The target is the tRNA threonylcarbamoyladenosine biosynthesis protein TsaE from Bacteroidota.

Target sequence: MITIELQTIAAIEDVARQIISATKGKNIICFYGTMGAGKTTLIRAICKVLGVADVVTSPTFALVNEYTSANGTPIYHFDFYRIKRINEVYDFGYEEYFYNPDALCLVEWPELIEQILPIDGVTNIHINVNTDGSRTLQISA

Starting minibinder sequence: MSEEERRALRLEALKERMAEAQEEIAALYEELERRLGEEAYEAYREVFRIVTRLHLEAVRAWRRGREGDVEGFVEEVERLREELRRAL

Every structure and effect described here is a computational prediction, not a measurement.

The binder mutation E38P leaves predicted affinity essentially unchanged. Glu38 only grazes target Arg85, as does the proline, so there is probably little to lose here. The starting design remains the template.

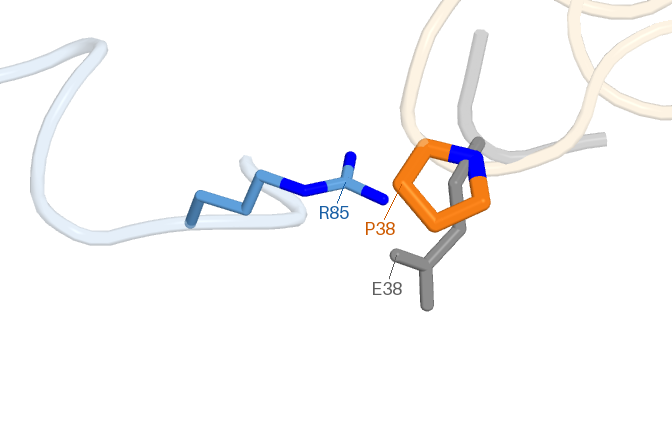
E38P near target Arg85, with the old side chain in gray, the new one in orange and target residues in blue. Dashes in these pictures mark polar contacts in a single prediction; the text goes by what most predictions agree on, which may be fewer bonds.

V59H is predicted to bind about as tightly as the template and is not retained. Val59 rests against target Glu66, whereas the histidine makes only marginal contact with Asn65 and Glu66.

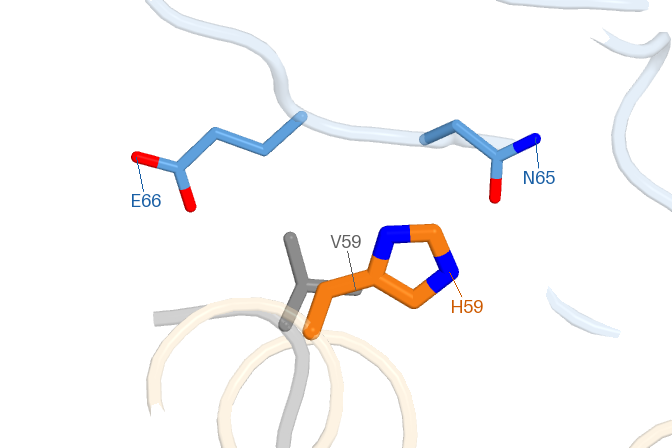
V59H with target Asn65 and Glu66.

E30P/E38D/H55Y is predicted to bind more weakly. In the template, Glu30 forms a salt bridge with target Arg82, and His55 hydrogen bonds to target Asn65 and the Val64 backbone. The mutant cannot be placed reliably. A proline within the first helix or a bulkier residue at 55 could be responsible.

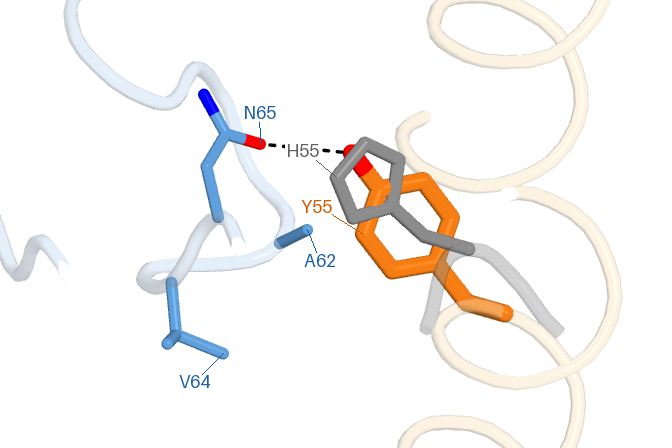
H55Y with target Ala62, Val64 and Asn65.

With L56F, predicted affinity decreases. Leu56 lies against target Val64 and Tyr97, and a rigid aromatic ring may fit this hydrophobic patch poorly, although the mutant's pose is too uncertain to confirm this.

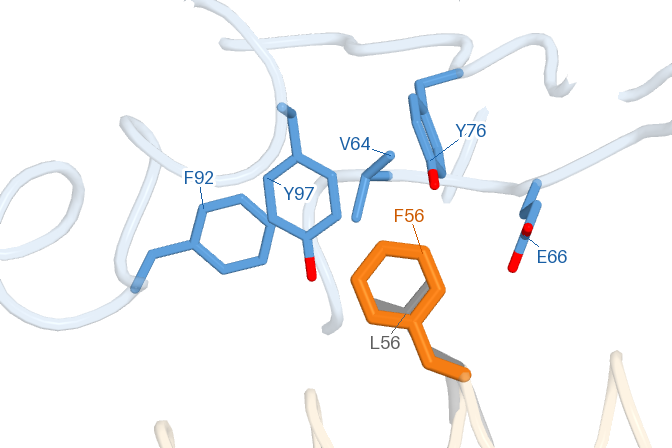
L56F with target Val64, Tyr76, Phe92 and Tyr97.

R53K/H55N/V59H is predicted to bind much more tightly and becomes the template. Unlike Arg53, which has no stable partner, Lys53 hydrogen bonds to the backbone of target Phe92. Asn55 preserves the contacts of His55. His59 now lies along target Asn65, Glu66 and Tyr67, hydrogen bonding to Asn65 and the Glu66 backbone. Elsewhere, binder Lys15 gains a salt bridge with target Asp54. Since V59H alone is neutral, the smaller Asn55 may let His59 settle against the target strand, but its contribution is not isolated.

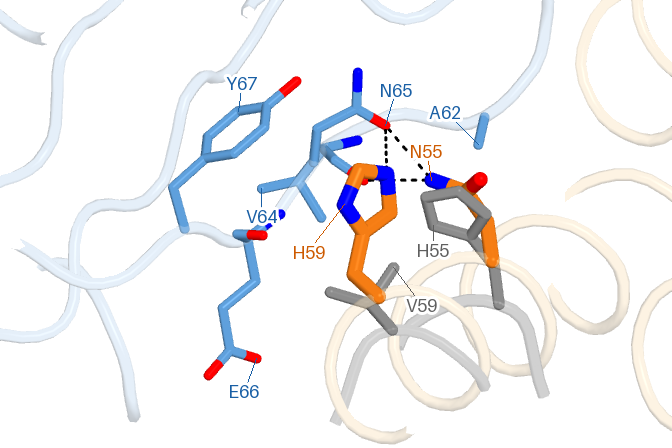
H55N and V59H with target Ala62, Val64, Asn65, Glu66 and Tyr67.

Q22L/L56R/H59V is predicted to destabilize the complex severely, and no dependable binding mode emerges. The mutations remove the side chains through which Gln22 hydrogen bonds to the target's Thr60–Ala62 loop and His59 to its strand. They also put a charge where Leu56 meets target Val64, Phe92 and Tyr97. Any of these could contribute.

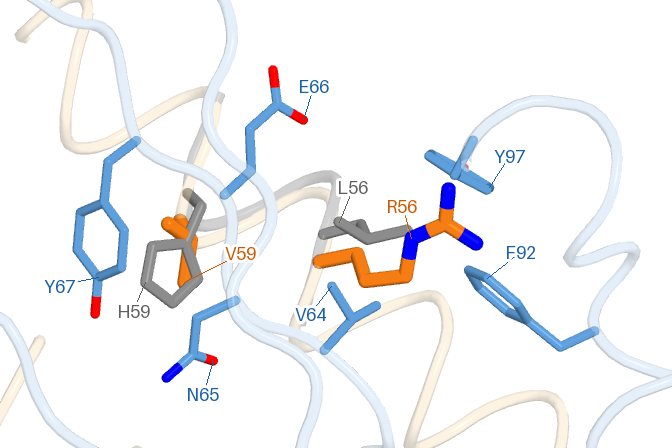
L56R and H59V laid onto the template's pose, with target Val64, Asn65, Glu66, Tyr67, Phe92 and Tyr97.

For K15R/E33A/Y44F, predicted affinity decreases sharply. Arg15 keeps the salt bridge to target Asp54, but Ala33 loses the one to Lys84, and Phe44 only brushes target Phe61, against which Tyr44 rests. Binder Glu30 pairs with target Lys84 instead, evidently without making up for the combined changes.

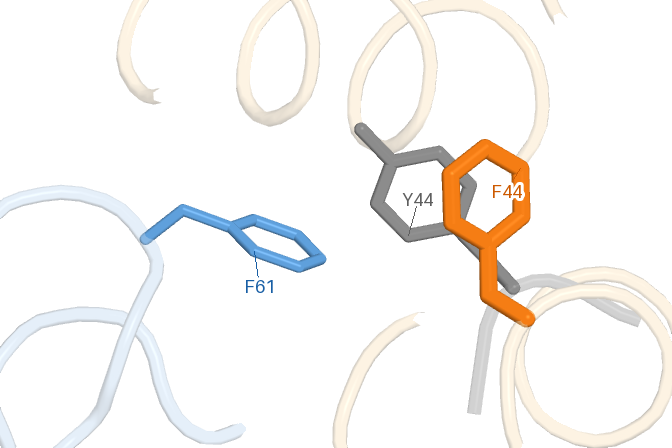
Y44F with target Phe61.

T52S has no appreciable effect on predicted affinity, and the template stands. Serine keeps the hydrogen bond to the target Leu63 backbone and the contacts with Ala62 and Phe92. Some packing against Leu63 is lost, suggesting that the threonine methyl group is dispensable.

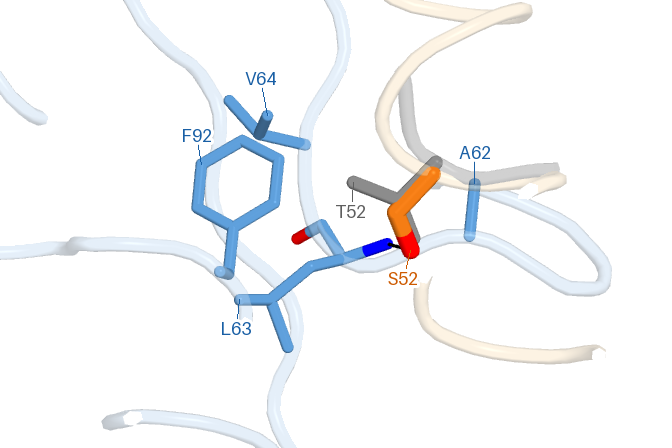
T52S with target Ala62, Leu63, Val64 and Phe92.

F48L is predicted to stabilize the complex and is carried forward in the new template. Leucine retains the phenylalanine's contacts with target Phe61, Leu63 and Glu88 and gives up the one with Ala62. A smaller, more flexible hydrophobic group may fit this site more easily, though the contacts alone do not explain the gain.

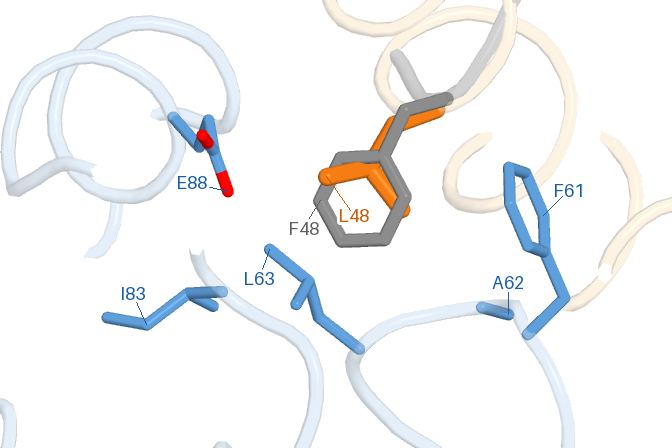
F48L with target Phe61, Ala62, Leu63, Ile83 and Glu88.

K53Y is neutral for predicted binding and is not adopted. Tyrosine finds no lasting partner, and the lysine's hydrogen bond to the target Phe92 backbone disappears. That bond therefore seems to contribute little in this template.

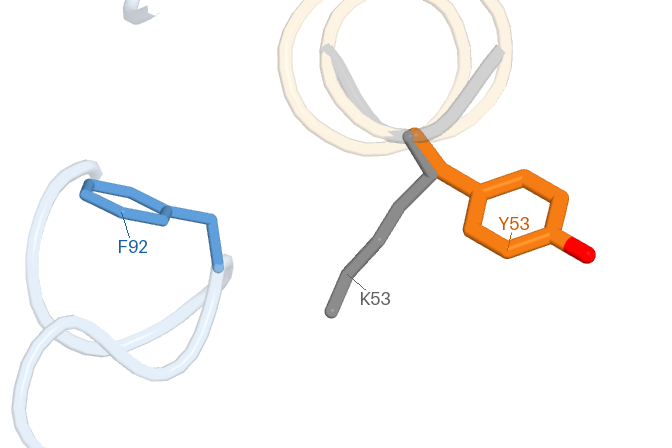
K53Y with target Phe92.

K15E/Y44L/R45Y is predicted to bind far more weakly. Charge reversal at 15 removes the salt bridge to target Asp54. Leu44 has no stable contact, whereas Tyr44 touches target Phe61, Lys84 and Glu88 and hydrogen bonds to the Arg82 backbone. Tyr45 trades the arginine's salt bridge with target Asp91 for a hydrogen bond to the Glu88 backbone. The losses plausibly add up.

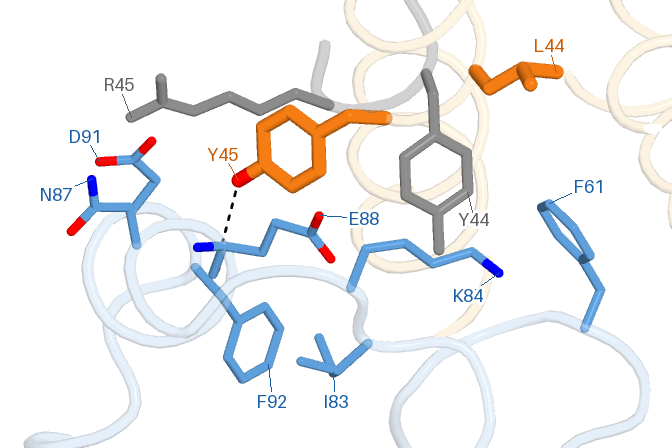
R45Y and Y44L with target Phe61, Lys84, Asn87, Glu88 and Asp91.

Predicted affinity holds steady with I25V, and the template keeps isoleucine. Both side chains touch target Phe61, so the shorter one appears sufficient at this edge of the ring.

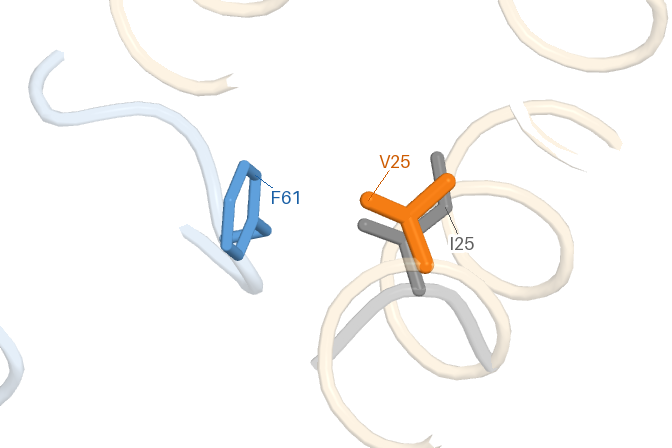
I25V with target Phe61.

A26G also makes little difference to predicted binding and is set aside. Removing the methyl group leaves only a glancing contact with target Phe61, perhaps tolerable because other binder residues still surround the ring.

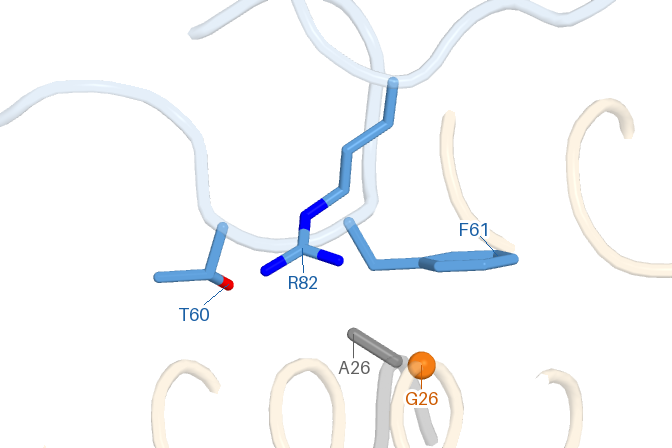
A26G with target Thr60, Phe61 and Arg82.

I25L/R49E/V51A is predicted to destabilize the complex. Leu25 and Ala51 still touch target Phe61, and Glu49 still touches Asp91, but now places like charges together. Binder Gln22 also loses its hydrogen bonds to target Thr60 and the Phe61 backbone. Repulsion or a looser fit around this loop could account for the result.

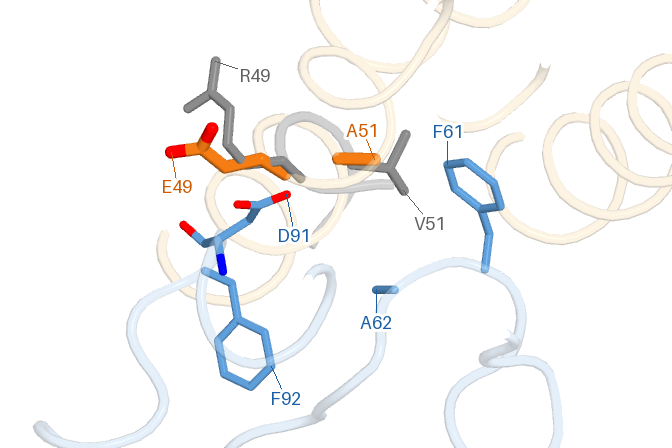
V51A and R49E with target Phe61, Ala62, Asp91 and Phe92.

Predicted affinity decreases for E23D/E30G/Y41Q. Asp23 scarcely reaches target Thr60, which Glu23 contacts, and Gly30 forfeits the salt bridge to Arg82. Tyr41 spans target Lys84, Arg85 and Glu88 and hydrogen bonds to Glu88, whereas Gln41 offers only a hydrogen bond to Arg85. Binder Glu38 also loses its salt bridge with that arginine. The cost cannot be assigned to one mutation.

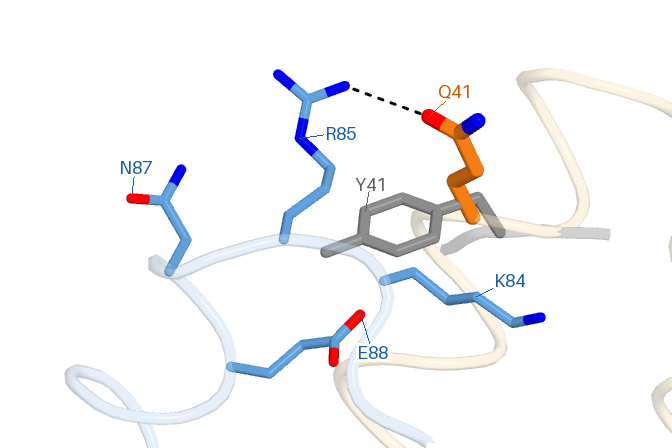
Y41Q with target Lys84, Arg85, Asn87 and Glu88.

L48D is predicted to bind much more weakly, with no well-defined pose. Aspartate would put a negative charge against hydrophobic Phe61 and Leu63 of the target and beside its acidic Glu88. This likely explains why the site accepts leucine or phenylalanine but not this similarly sized polar group.

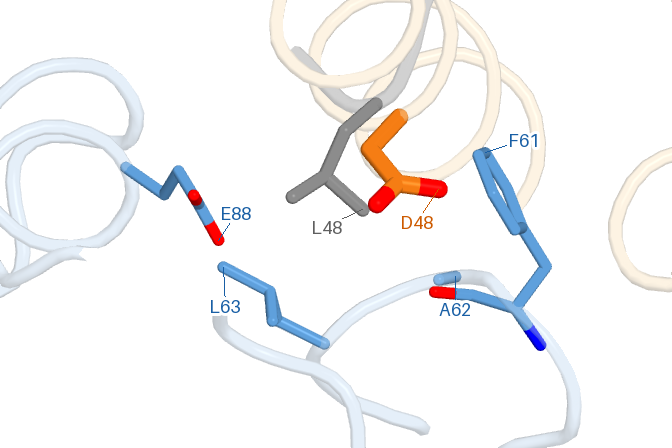
L48D laid onto the template's pose, with target Phe61, Ala62, Leu63 and Glu88.

Y29N/E30Y/E33R causes a large decrease in predicted affinity, and its placement is unresolved. In the template, Tyr29 lies against target Phe61, while Glu30 and Glu33 pair with target Arg82 and Lys84. Losing the ring and both acids, and adding a positive charge by this basic loop, probably undermines the fit.

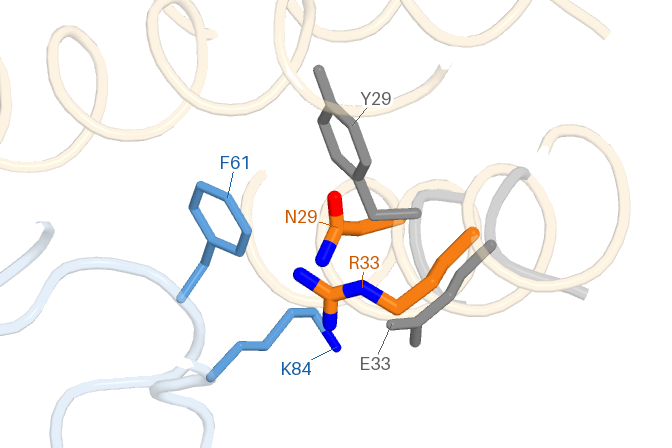
E33R and Y29N laid onto the template's pose, with target Phe61 and Lys84.

Y44P/R60H/R63K is predicted to destabilize the complex strongly and yields no trustworthy arrangement. Proline removes the broad contacts of Tyr44 and may distort the second helix. The shorter side chains at 60 and 63 may fail to reproduce the arginines' salt bridge to target Glu66 and hydrogen bond to Thr68.

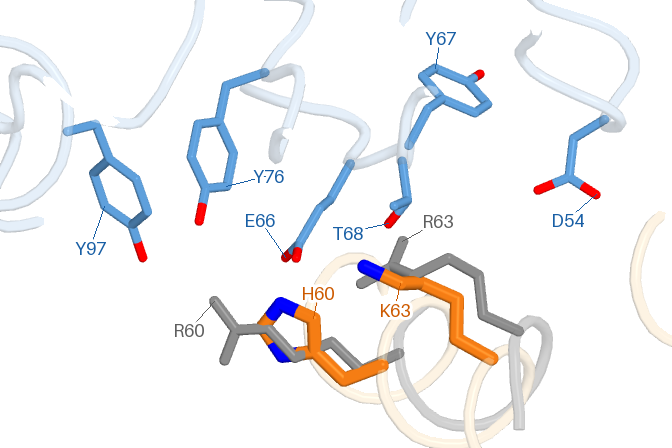
R63K and R60H laid onto the template's pose, with target Glu66, Tyr67 and Thr68.

The best design carries F48L/R53K/H55N/V59H and is predicted to bind much more tightly than the starting design.

Final sequence: MSEEERRALRLEALKERMAEAQEEIAALYEELERRLGEEAYEAYREVLRIVTKLNLEAHRAWRRGREGDVEGFVEEVERLREELRRAL

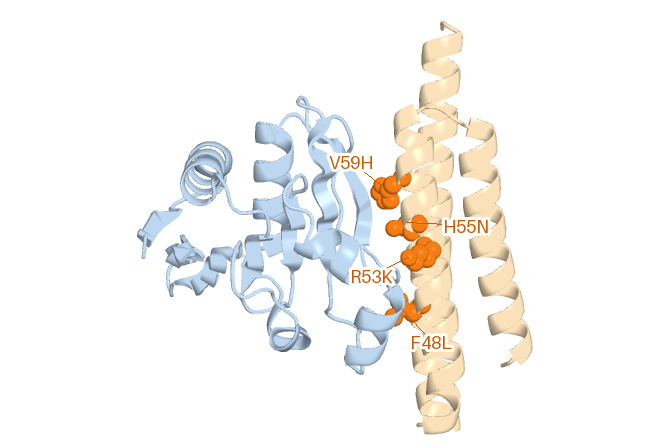
The final complex, with the target in pale blue, the binder in pale orange and side chains that differ from the start as orange spheres.

The predictions favor a binder that surrounds target Phe61 with nonpolar groups and follows the adjacent strand with hydrogen bonds. Leucine is preferred at binder position 48, against target Phe61 and Leu63, and at 56, against Val64, Phe92 and Tyr97. Along the strand, Asn55 and His59 are favored in combination, introduced with Lys53, which appears replaceable. Smaller residues are tolerated individually at 25, 26 and 52.

Around this core, the favored designs keep Gln22 at the target's Thr60 loop, tyrosines at 29, 41 and 44, and complementary charges: Glu30 and Glu33 facing target Arg82 and Lys84, and Lys15, Arg45 and Arg60 facing target Asp54, Asp91 and Glu66. Support for these comes only from combined mutations. The clearest things to avoid are an acid at 48 and phenylalanine at 56. Mutants that include charge reversals at the interface, or proline at 30 or 44, are also predicted to bind more weakly.